This site poses a mixed chemical problem: a helical face sets nonpolar side chains among lysine and glutamate, and beside it runs a strand rich in isoleucine and valine. A binder has to cover the greasy patches while accommodating the charges and backbone groups around them. The target is a DUF4160 domain-containing protein from Cyanophyceae, possibly just one domain of it, and the binder is a nanobody. All structures and outcomes here are computed predictions of the interface, and none is a laboratory measurement.

Target sequence: MPLVLKDQKRNLYVYIYPNDHEPSHVHVFVGRKKSWDQGNIKISLGDNENAPEIIIVDPNIETKLIKEALLLIANNQDLLLEKWRSIHDKKEMDDGGSDG

Starting nanobody: QVQLQESGGGLVQPGGSLRLSCAASGSIANFLLLGWYRQAPGKQREPVAISTSDGDADYAEPVKGRFTISRDNAQNKVYLQMNSLKPEDTAVYYCWLLRREGLPQSWGQGTQVTVSS

A model of the two together, with the target as the first chain:
């Protein structure tokens, strides 16, 4: 359920985790996530006034892929913000905000 | 941290060209990514052109074929050549750099580009 977007040509896979907290963000993996310690890129989704920004890049990820991940998220900002809200607002209605 | 200063903005007619320049206070040879963002009135700031340190560049779809990013590592400058300008390119343009992983990103203060008859 955490996979929300993929770019198969670039082998990039975008995840939103239900237990993550604000600010709204995604994790971008090279290849589908297979282990908890797999390297990824954490990118904030921004908002109505701010572009997505890289928060953390794990070691050993090629710079070209870092660039492509940032652009993938920026090109899909509205979709990804909608998915973030759907995951986290739906949990709020179901759980009464018990994520904390 | 590295300071960034943009220049070259201004008023230009549709179909015209401008070249933006960004001066960095330190070396740009070791940055992971460098680029340009823009923010139009009432819209989100968005990437326009992003390049790796070795010159692999990507562009936002509305500017492909019209804009070209380049750099001069010896002078620590980044450029954006903007051709065939349209009214929808009107925005504040920001220089942006991402240093090594774990370091904060750097932003310029912005330069206004206005495309109007």
């Amino acid at each position: 359920m955490p996979l929300v977007l993929k770019d198969q040509k670039r082998n990039l896979y975008v995840y939103i985790y239900p237990n993550d907290h604000e600010p709204s963000h995604v994790h971008v993996f090279v290849g589908r996530k297979k282990s908890w310690d797999q390297g990824n890129i954490k990118i904030s989704l921004g908002d109505n006034e701010n572009a997505p920004e890289i928060i953390i890049v794990d070691p050993n990820i090629e710079t070209k892929l870092i660039k492509e991940a940032l652009l993938l998220i920026a090109n899909n900002q509205d979709l990804l913000l909608e998915k973030w809200r759907s995951i986290h607002d739906k949990k709020e209605m179901d759980d009464g905000g018990s994520d904390g | 941290q590295v300071q960034l200063q943009e220049s070259g903005g201004g008023l230009v007619q549709p179909g015209g060209s401008l070249r933006l320049s960004c001066a960095a206070s330190g070396s740009i040879a070791n940055f992971l990514l460098l680029g340009w963002y823009r923010q139009a009135p009432g819209k989100q700031r968005e990437p326009v052109a992003i390049s790796t340190s070795d010159g692999d560049a990507d562009y936002a779809e509305p500017v492909k074929g019209r804009f070209t990013i380049s750099r001069d590592n010896a002078q620590n400058k980044v450029y954006l050549q903007m051709n065939s300008l349209k009214p929808e390119d009107t925005a504040v343009y920001y220089c942006w750099l991402l240093r090594r992983e774990g370091l904060p990103q750097s932003w310029g203060q912005g330069t206004q580009v206005t495309v109007s008859s």

Numbering is sequential along each chain, with no antibody scheme. At the start, the nanobody's CDR1 and CDR2 lie against the target helix around K67, its framework meets target N48, A51, L71 and A74, and CDR3 reaches target L70 and the strand at E53. Substitutions are always in the nanobody, and each variant is compared with the parent sequence, the best design up to that point.

The first variant is I50→M + T52→A + D56→E + L98→E. In CDR2, I50 rests on target K67 and L71, T52 on T63 and K67, and D56 lies against K64 and forms a salt bridge with K67. L98, in CDR3, grazes target I54. Predicted binding is sharply reduced. No reliable pose emerges, perhaps because three helix contacts change at once, though no single substitution can be blamed.

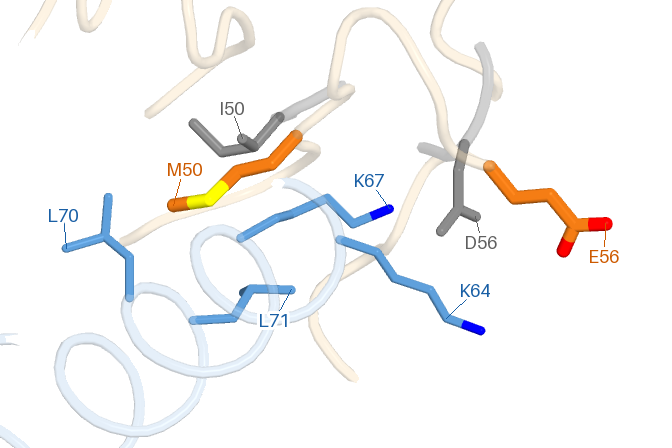
I50→M and D56→E near target K64, K67, L70 and L71, with old side chains in gray, new ones in orange and target residues in blue. Throughout, dashed lines are the polar contacts of just the one model drawn; the text counts only contacts that most of the models share.

In S51→V + D58→Y + L98→F + E101→R, the main contact residue is D58 of CDR2, which touches target L71 and pairs with K67 while sitting close to the like charge of E68. L98 brushes target I54, and S51 and E101 have no consistent partner. The set is predicted to impair binding severely. The nanobody cannot be placed with confidence, and two new aromatic rings may be more than the interface can hold.

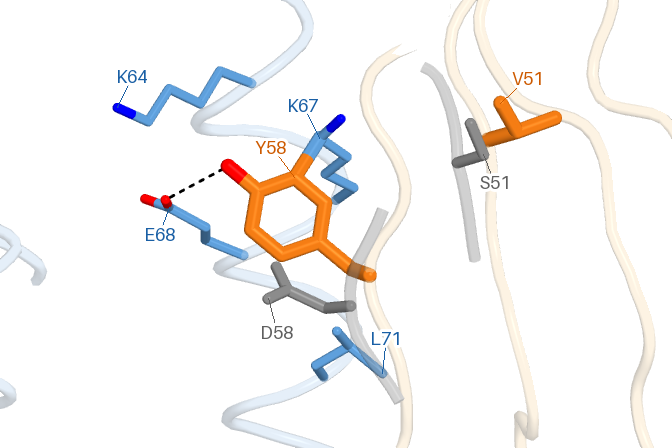
D58→Y and S51→V with target K64, K67, E68 and L71.

I50→D + Q105→R replaces the isoleucine lying on target K67 and L71 and the CDR3 glutamine lying on target E53. This is predicted to weaken binding greatly, leaving no dependable pose. Both new charges look complementary to a neighbor, but an aspartate against L71 would probably pay heavily for shedding its water.

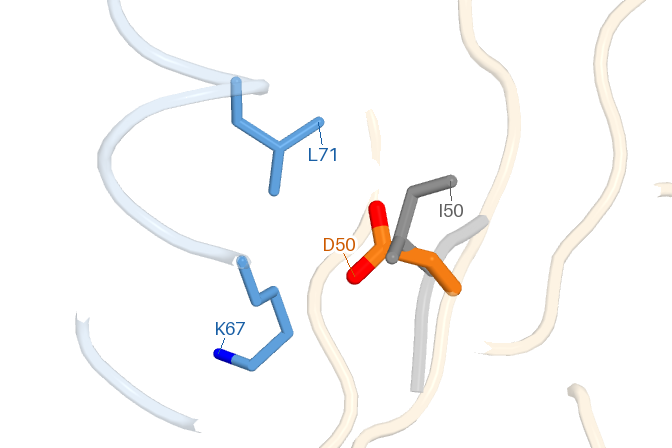
I50→D, overlaid on the parent's pose, with target K67 and L71.

L98→V shortens the CDR3 residue that only grazes target I54. Predicted binding is improved, and this becomes the parent sequence. Valine touches I54 just as lightly, but framework Q44 gains a hydrogen bond to target Q77, and CDR3 L103 now meets target I55. The benefit seems indirect: a compact nonpolar side chain may let the loop settle against the strand.

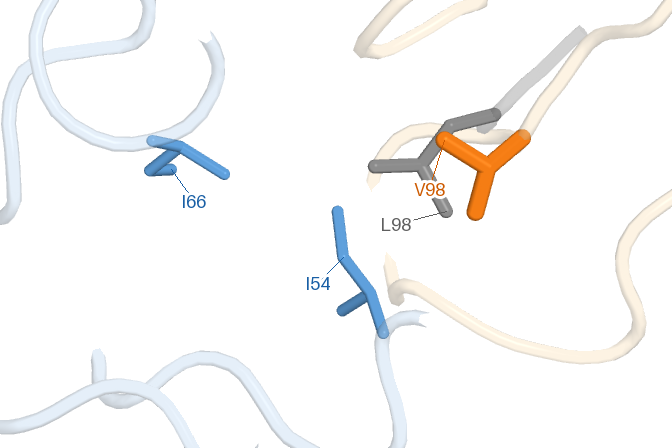
L98→V beside target I54 and I66.

D56→Q + Q105→V alters both sides of the site. D56 holds its salt bridge to target K67, and Q105 rests on target E53 while hydrogen bonding to the backbone of I54. The pair is predicted to impair binding greatly. With no trustworthy pose, the cause is uncertain, but glutamine cannot form the salt bridge and valine has no polar side chain to offer the strand.

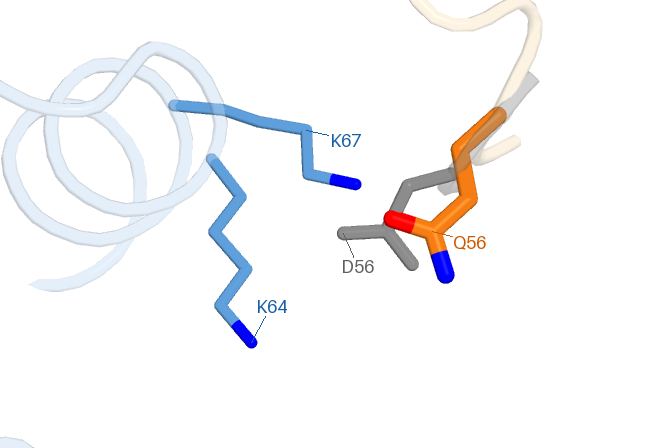
D56→Q with target K64 and K67.

T52→N + Q105→Y changes the threonine against target T63 and K67, along with the glutamine at target E53 and I54. Predicted binding falls steeply. Yet N52 keeps its packing and adds a hydrogen bond to target T63, and Y105 retains both of the glutamine's interactions. The contacts do not explain the loss.

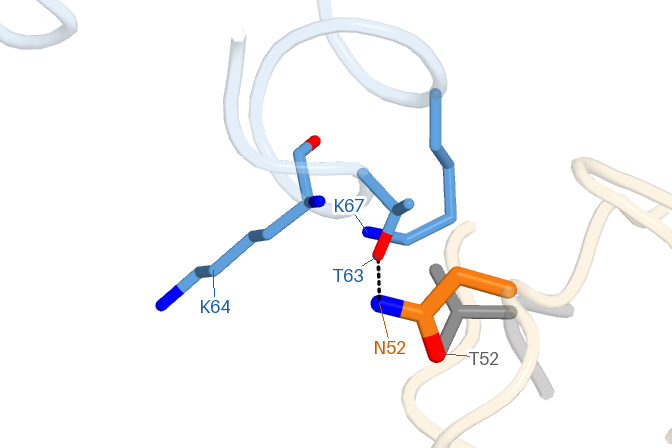
T52→N among target T63, K64 and K67.

Q105→R, taken alone, puts a positive charge where glutamine meets target E53 and the I54 backbone. It is predicted to weaken binding markedly. The arginine makes no lasting contact with the target, despite the nearby glutamate, which suggests that fit against the strand matters more here than opposite charge.

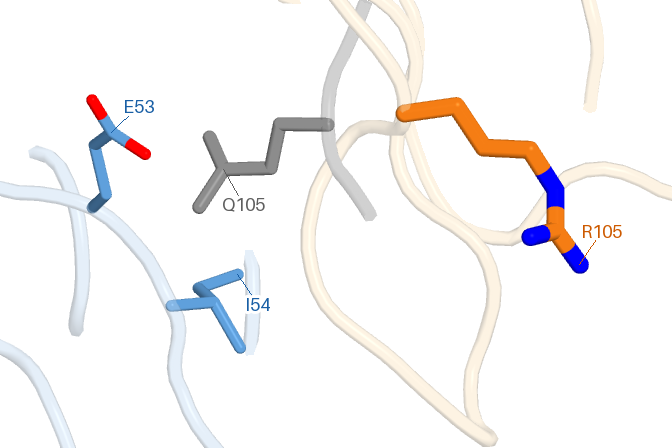
Q105→R next to target E53 and I54.

A57→T enlarges a CDR2 residue that just brushes target K67. Predicted binding is essentially unchanged, so the parent sequence stays. Threonine makes the same faint contact, while L33 loses its packing on target I66 and D58 its packing on target K67. Position 57 appears peripheral enough to accept either side chain.

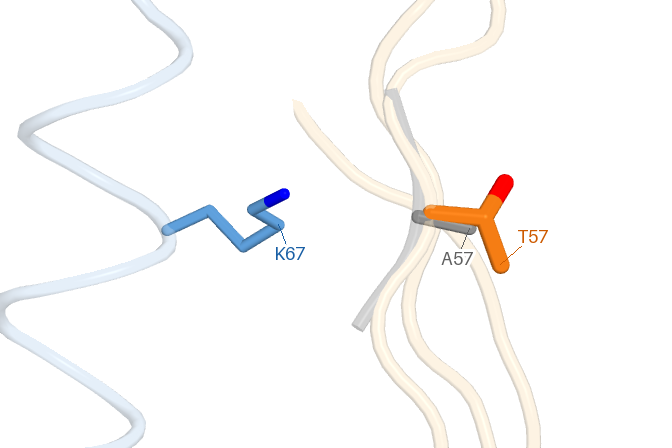
A57→T near target K67.

L33→T replaces a CDR1 leucine that lies on target I66 and K67. Predicted binding is greatly reduced, and no convincing pose remains. Threonine is shorter and more polar, so it probably cannot cover the carbon-rich stem of the lysine and the helix surface beside it.

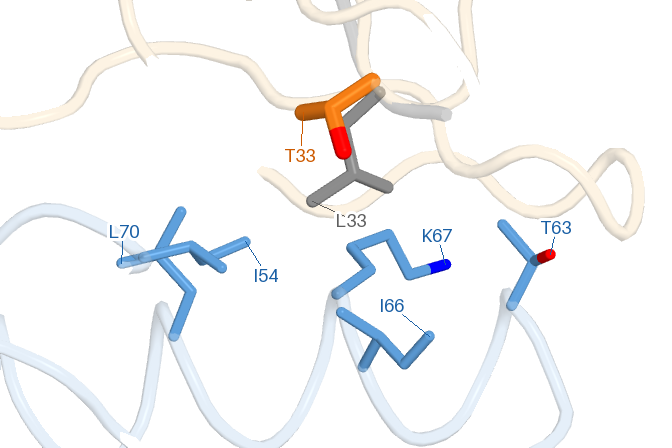
L33→T, overlaid on the parent's pose, with target I54, T63, I66, K67 and L70.

Its neighbor changes in L32→Y, where the leucine sits against target T63 and I66. The substitution is predicted to impair binding. Tyrosine keeps I66 but trades T63 for target V57, and V98 presses more firmly on target I54. The larger ring may fit the helix less well, at a cost that the new strand contacts do not repay.

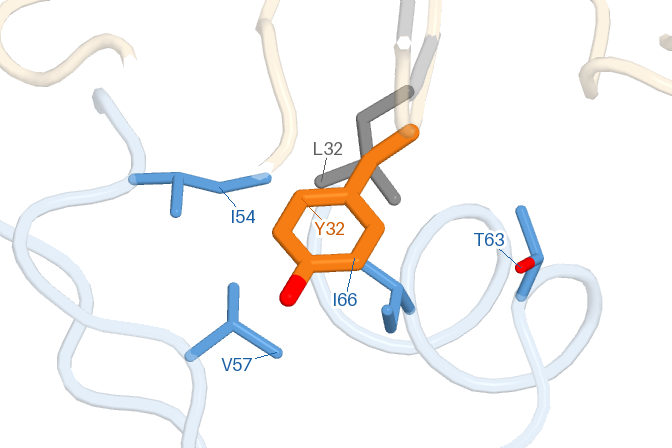
L32→Y with target I54, V57, T63 and I66.

A29→L + S53→R + A57→T + D58→S combines two positions with no regular partner, A29 in CDR1 and S53 in CDR2, with the lightly touching A57 and the aspartate that pairs with target K67 near E68. The combination is predicted to strengthen binding, and all four are carried forward. S58 hydrogen bonds to target K67 and E68, L29 and R53 make no steady contact, and T57 still only skims K67. Framework W107 gains target A51, while L33 loses target I66. A small neutral hydroxyl at 58 plausibly relieves repulsion from E68 while still engaging the lysine, although this substitution is not tested alone.

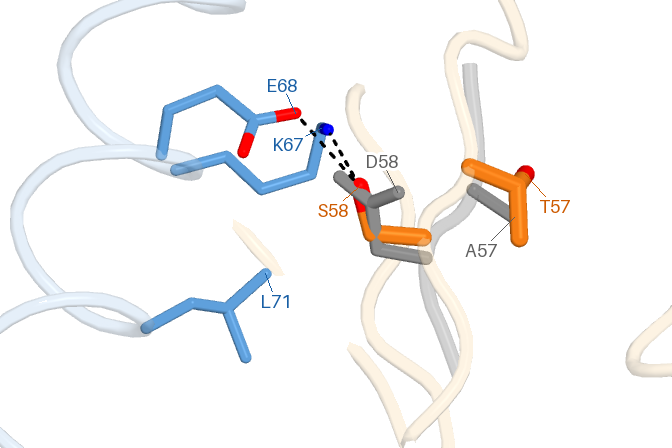
D58→S and A57→T with target K67, E68 and L71.

R99→A + E101→S removes two charges from CDR3. R99 has no stable contact, and E101 now lies against target V57. Predicted binding is improved, and both join the parent sequence. S101 stays on V57 and hydrogen bonds to its backbone, Q105 gains a backbone hydrogen bond to target E53, and A99 remains out of contact. Smaller, uncharged side chains may let the loop follow the strand more closely, but the credit belongs to the pair.

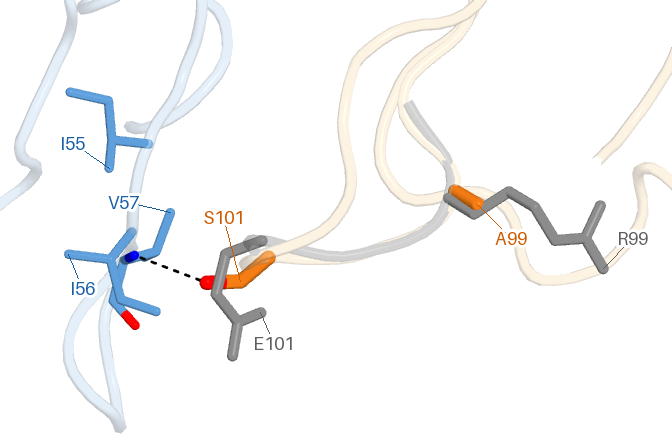
E101→S and R99→A along target I55, I56 and V57.

G102→N adds a side chain where CDR3 makes a backbone-to-backbone hydrogen bond with target I55. This is predicted to weaken binding. N102 loses steady contact, and the bonds from S101 to target V57 and from Q105 to target E53 disappear as well. Glycine probably allows a backbone shape or close approach on which the neighboring bonds depend.

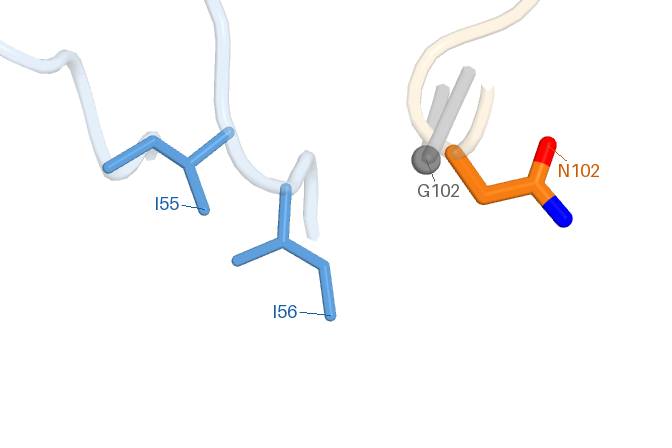
G102→N beside target I55 and I56.

T52→L + D56→Y + S58→T + Q105→N changes three CDR2 residues that touch target K67, through packing, a salt bridge and a hydrogen bond respectively, plus the glutamine at target E53. Predicted binding drops drastically, and the complex has no well-defined pose. Added bulk around the lysine, the lost charge and a shorter amide at the strand could each contribute.

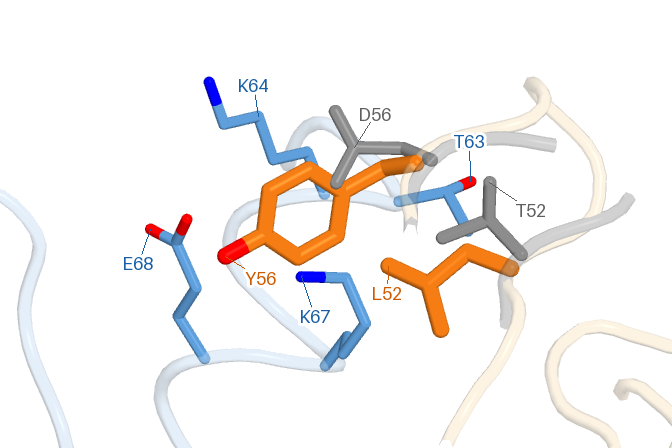
D56→Y and T52→L, overlaid on the parent's pose, with target T63, K64, K67 and E68.

In L33→D + T52→S + R53→G + G102→L, L33 rests on target K67, T52 on target T63 and K67, R53 lightly on target T63, and G102 bonds to the target I55 backbone. The variant is predicted to impair binding severely. No credible placement is found, consistent with the earlier losses from a polar residue at 33 and a side chain at 102.

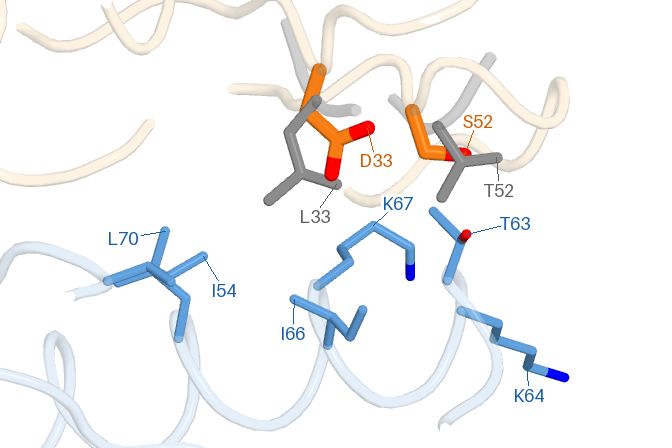
L33→D and T52→S, overlaid on the parent's pose, with target I54, T63, K64, I66, K67 and L70.

G102→T + P104→Q replaces the glycine bonded to target I55 and a CDR3 proline that skims target E53. Predicted binding is much reduced, with the pose left unresolved. Glycine and proline both have unusual backbone preferences, so losing them together may reshape the loop.

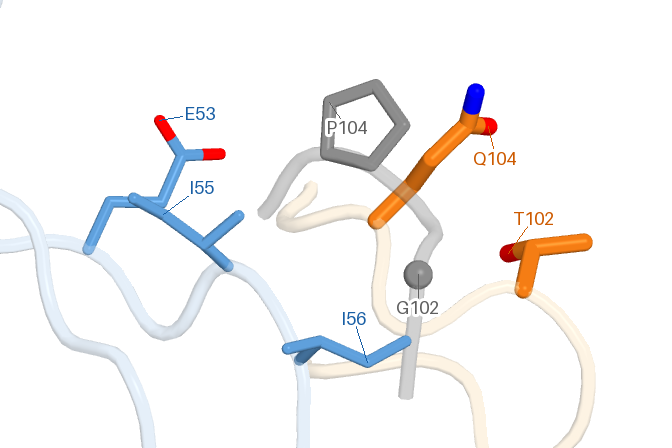
G102→T and P104→Q with target E53, I55 and I56.

Q105→W puts a large ring where glutamine lies on target E53 and makes a backbone hydrogen bond to it. It is predicted to weaken binding substantially. Tryptophan still touches E53, but the hydrogen bond is gone, possibly because its bulk holds the loop away from the strand.

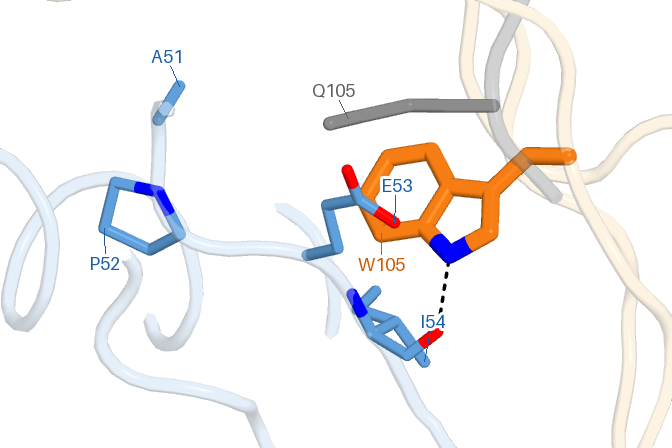
Q105→W with target A51, P52, E53 and I54.

The best design overall carries A29→L + S53→R + A57→T + D58→S + L98→V + R99→A + E101→S. Its interface is confidently modelled, and its predicted binding is far better than that of the starting nanobody.

Final nanobody: QVQLQESGGGLVQPGGSLRLSCAASGSILNFLLLGWYRQAPGKQREPVAISTRDGDTSYAEPVKGRFTISRDNAQNKVYLQMNSLKPEDTAVYYCWLVARSGLPQSWGQGTQVTVSS

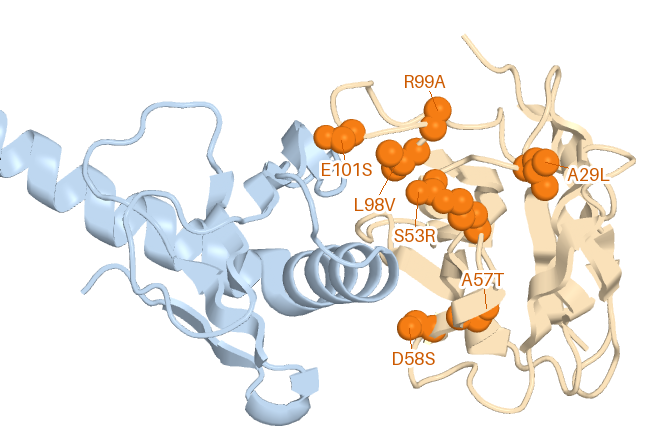
The whole final complex, with the target in pale blue, the nanobody in pale orange and side chains that differ from the start as orange spheres.

On the target helix, the predictions favor nonpolar cover with a few well-placed polar groups. Nanobody L32 and L33 lie on target I66 and K67, and fare better than tyrosine and threonine respectively. I50, T52 and D56 surround target K67, with S58 offering a neutral hydrogen bond near E68, though the evidence for these four comes only from combined substitutions. Nanobody P47 and W96 cover target L70, L71 and A74, Y37 and W107 meet target A51, and Q44 bonds to target N48, Q77 and D78, but none of these positions is varied.

Along the target strand, the predictions favor a compact CDR3 that makes backbone hydrogen bonds: valine at 98, serine at 101 for target V57 (introduced with alanine at 99), glycine at 102 for I55 and glutamine at 105 for E53. They argue against a side chain at 102, arginine or aromatic bulk at 105, polar residues at 33, and adding a charge merely because an opposite one lies nearby.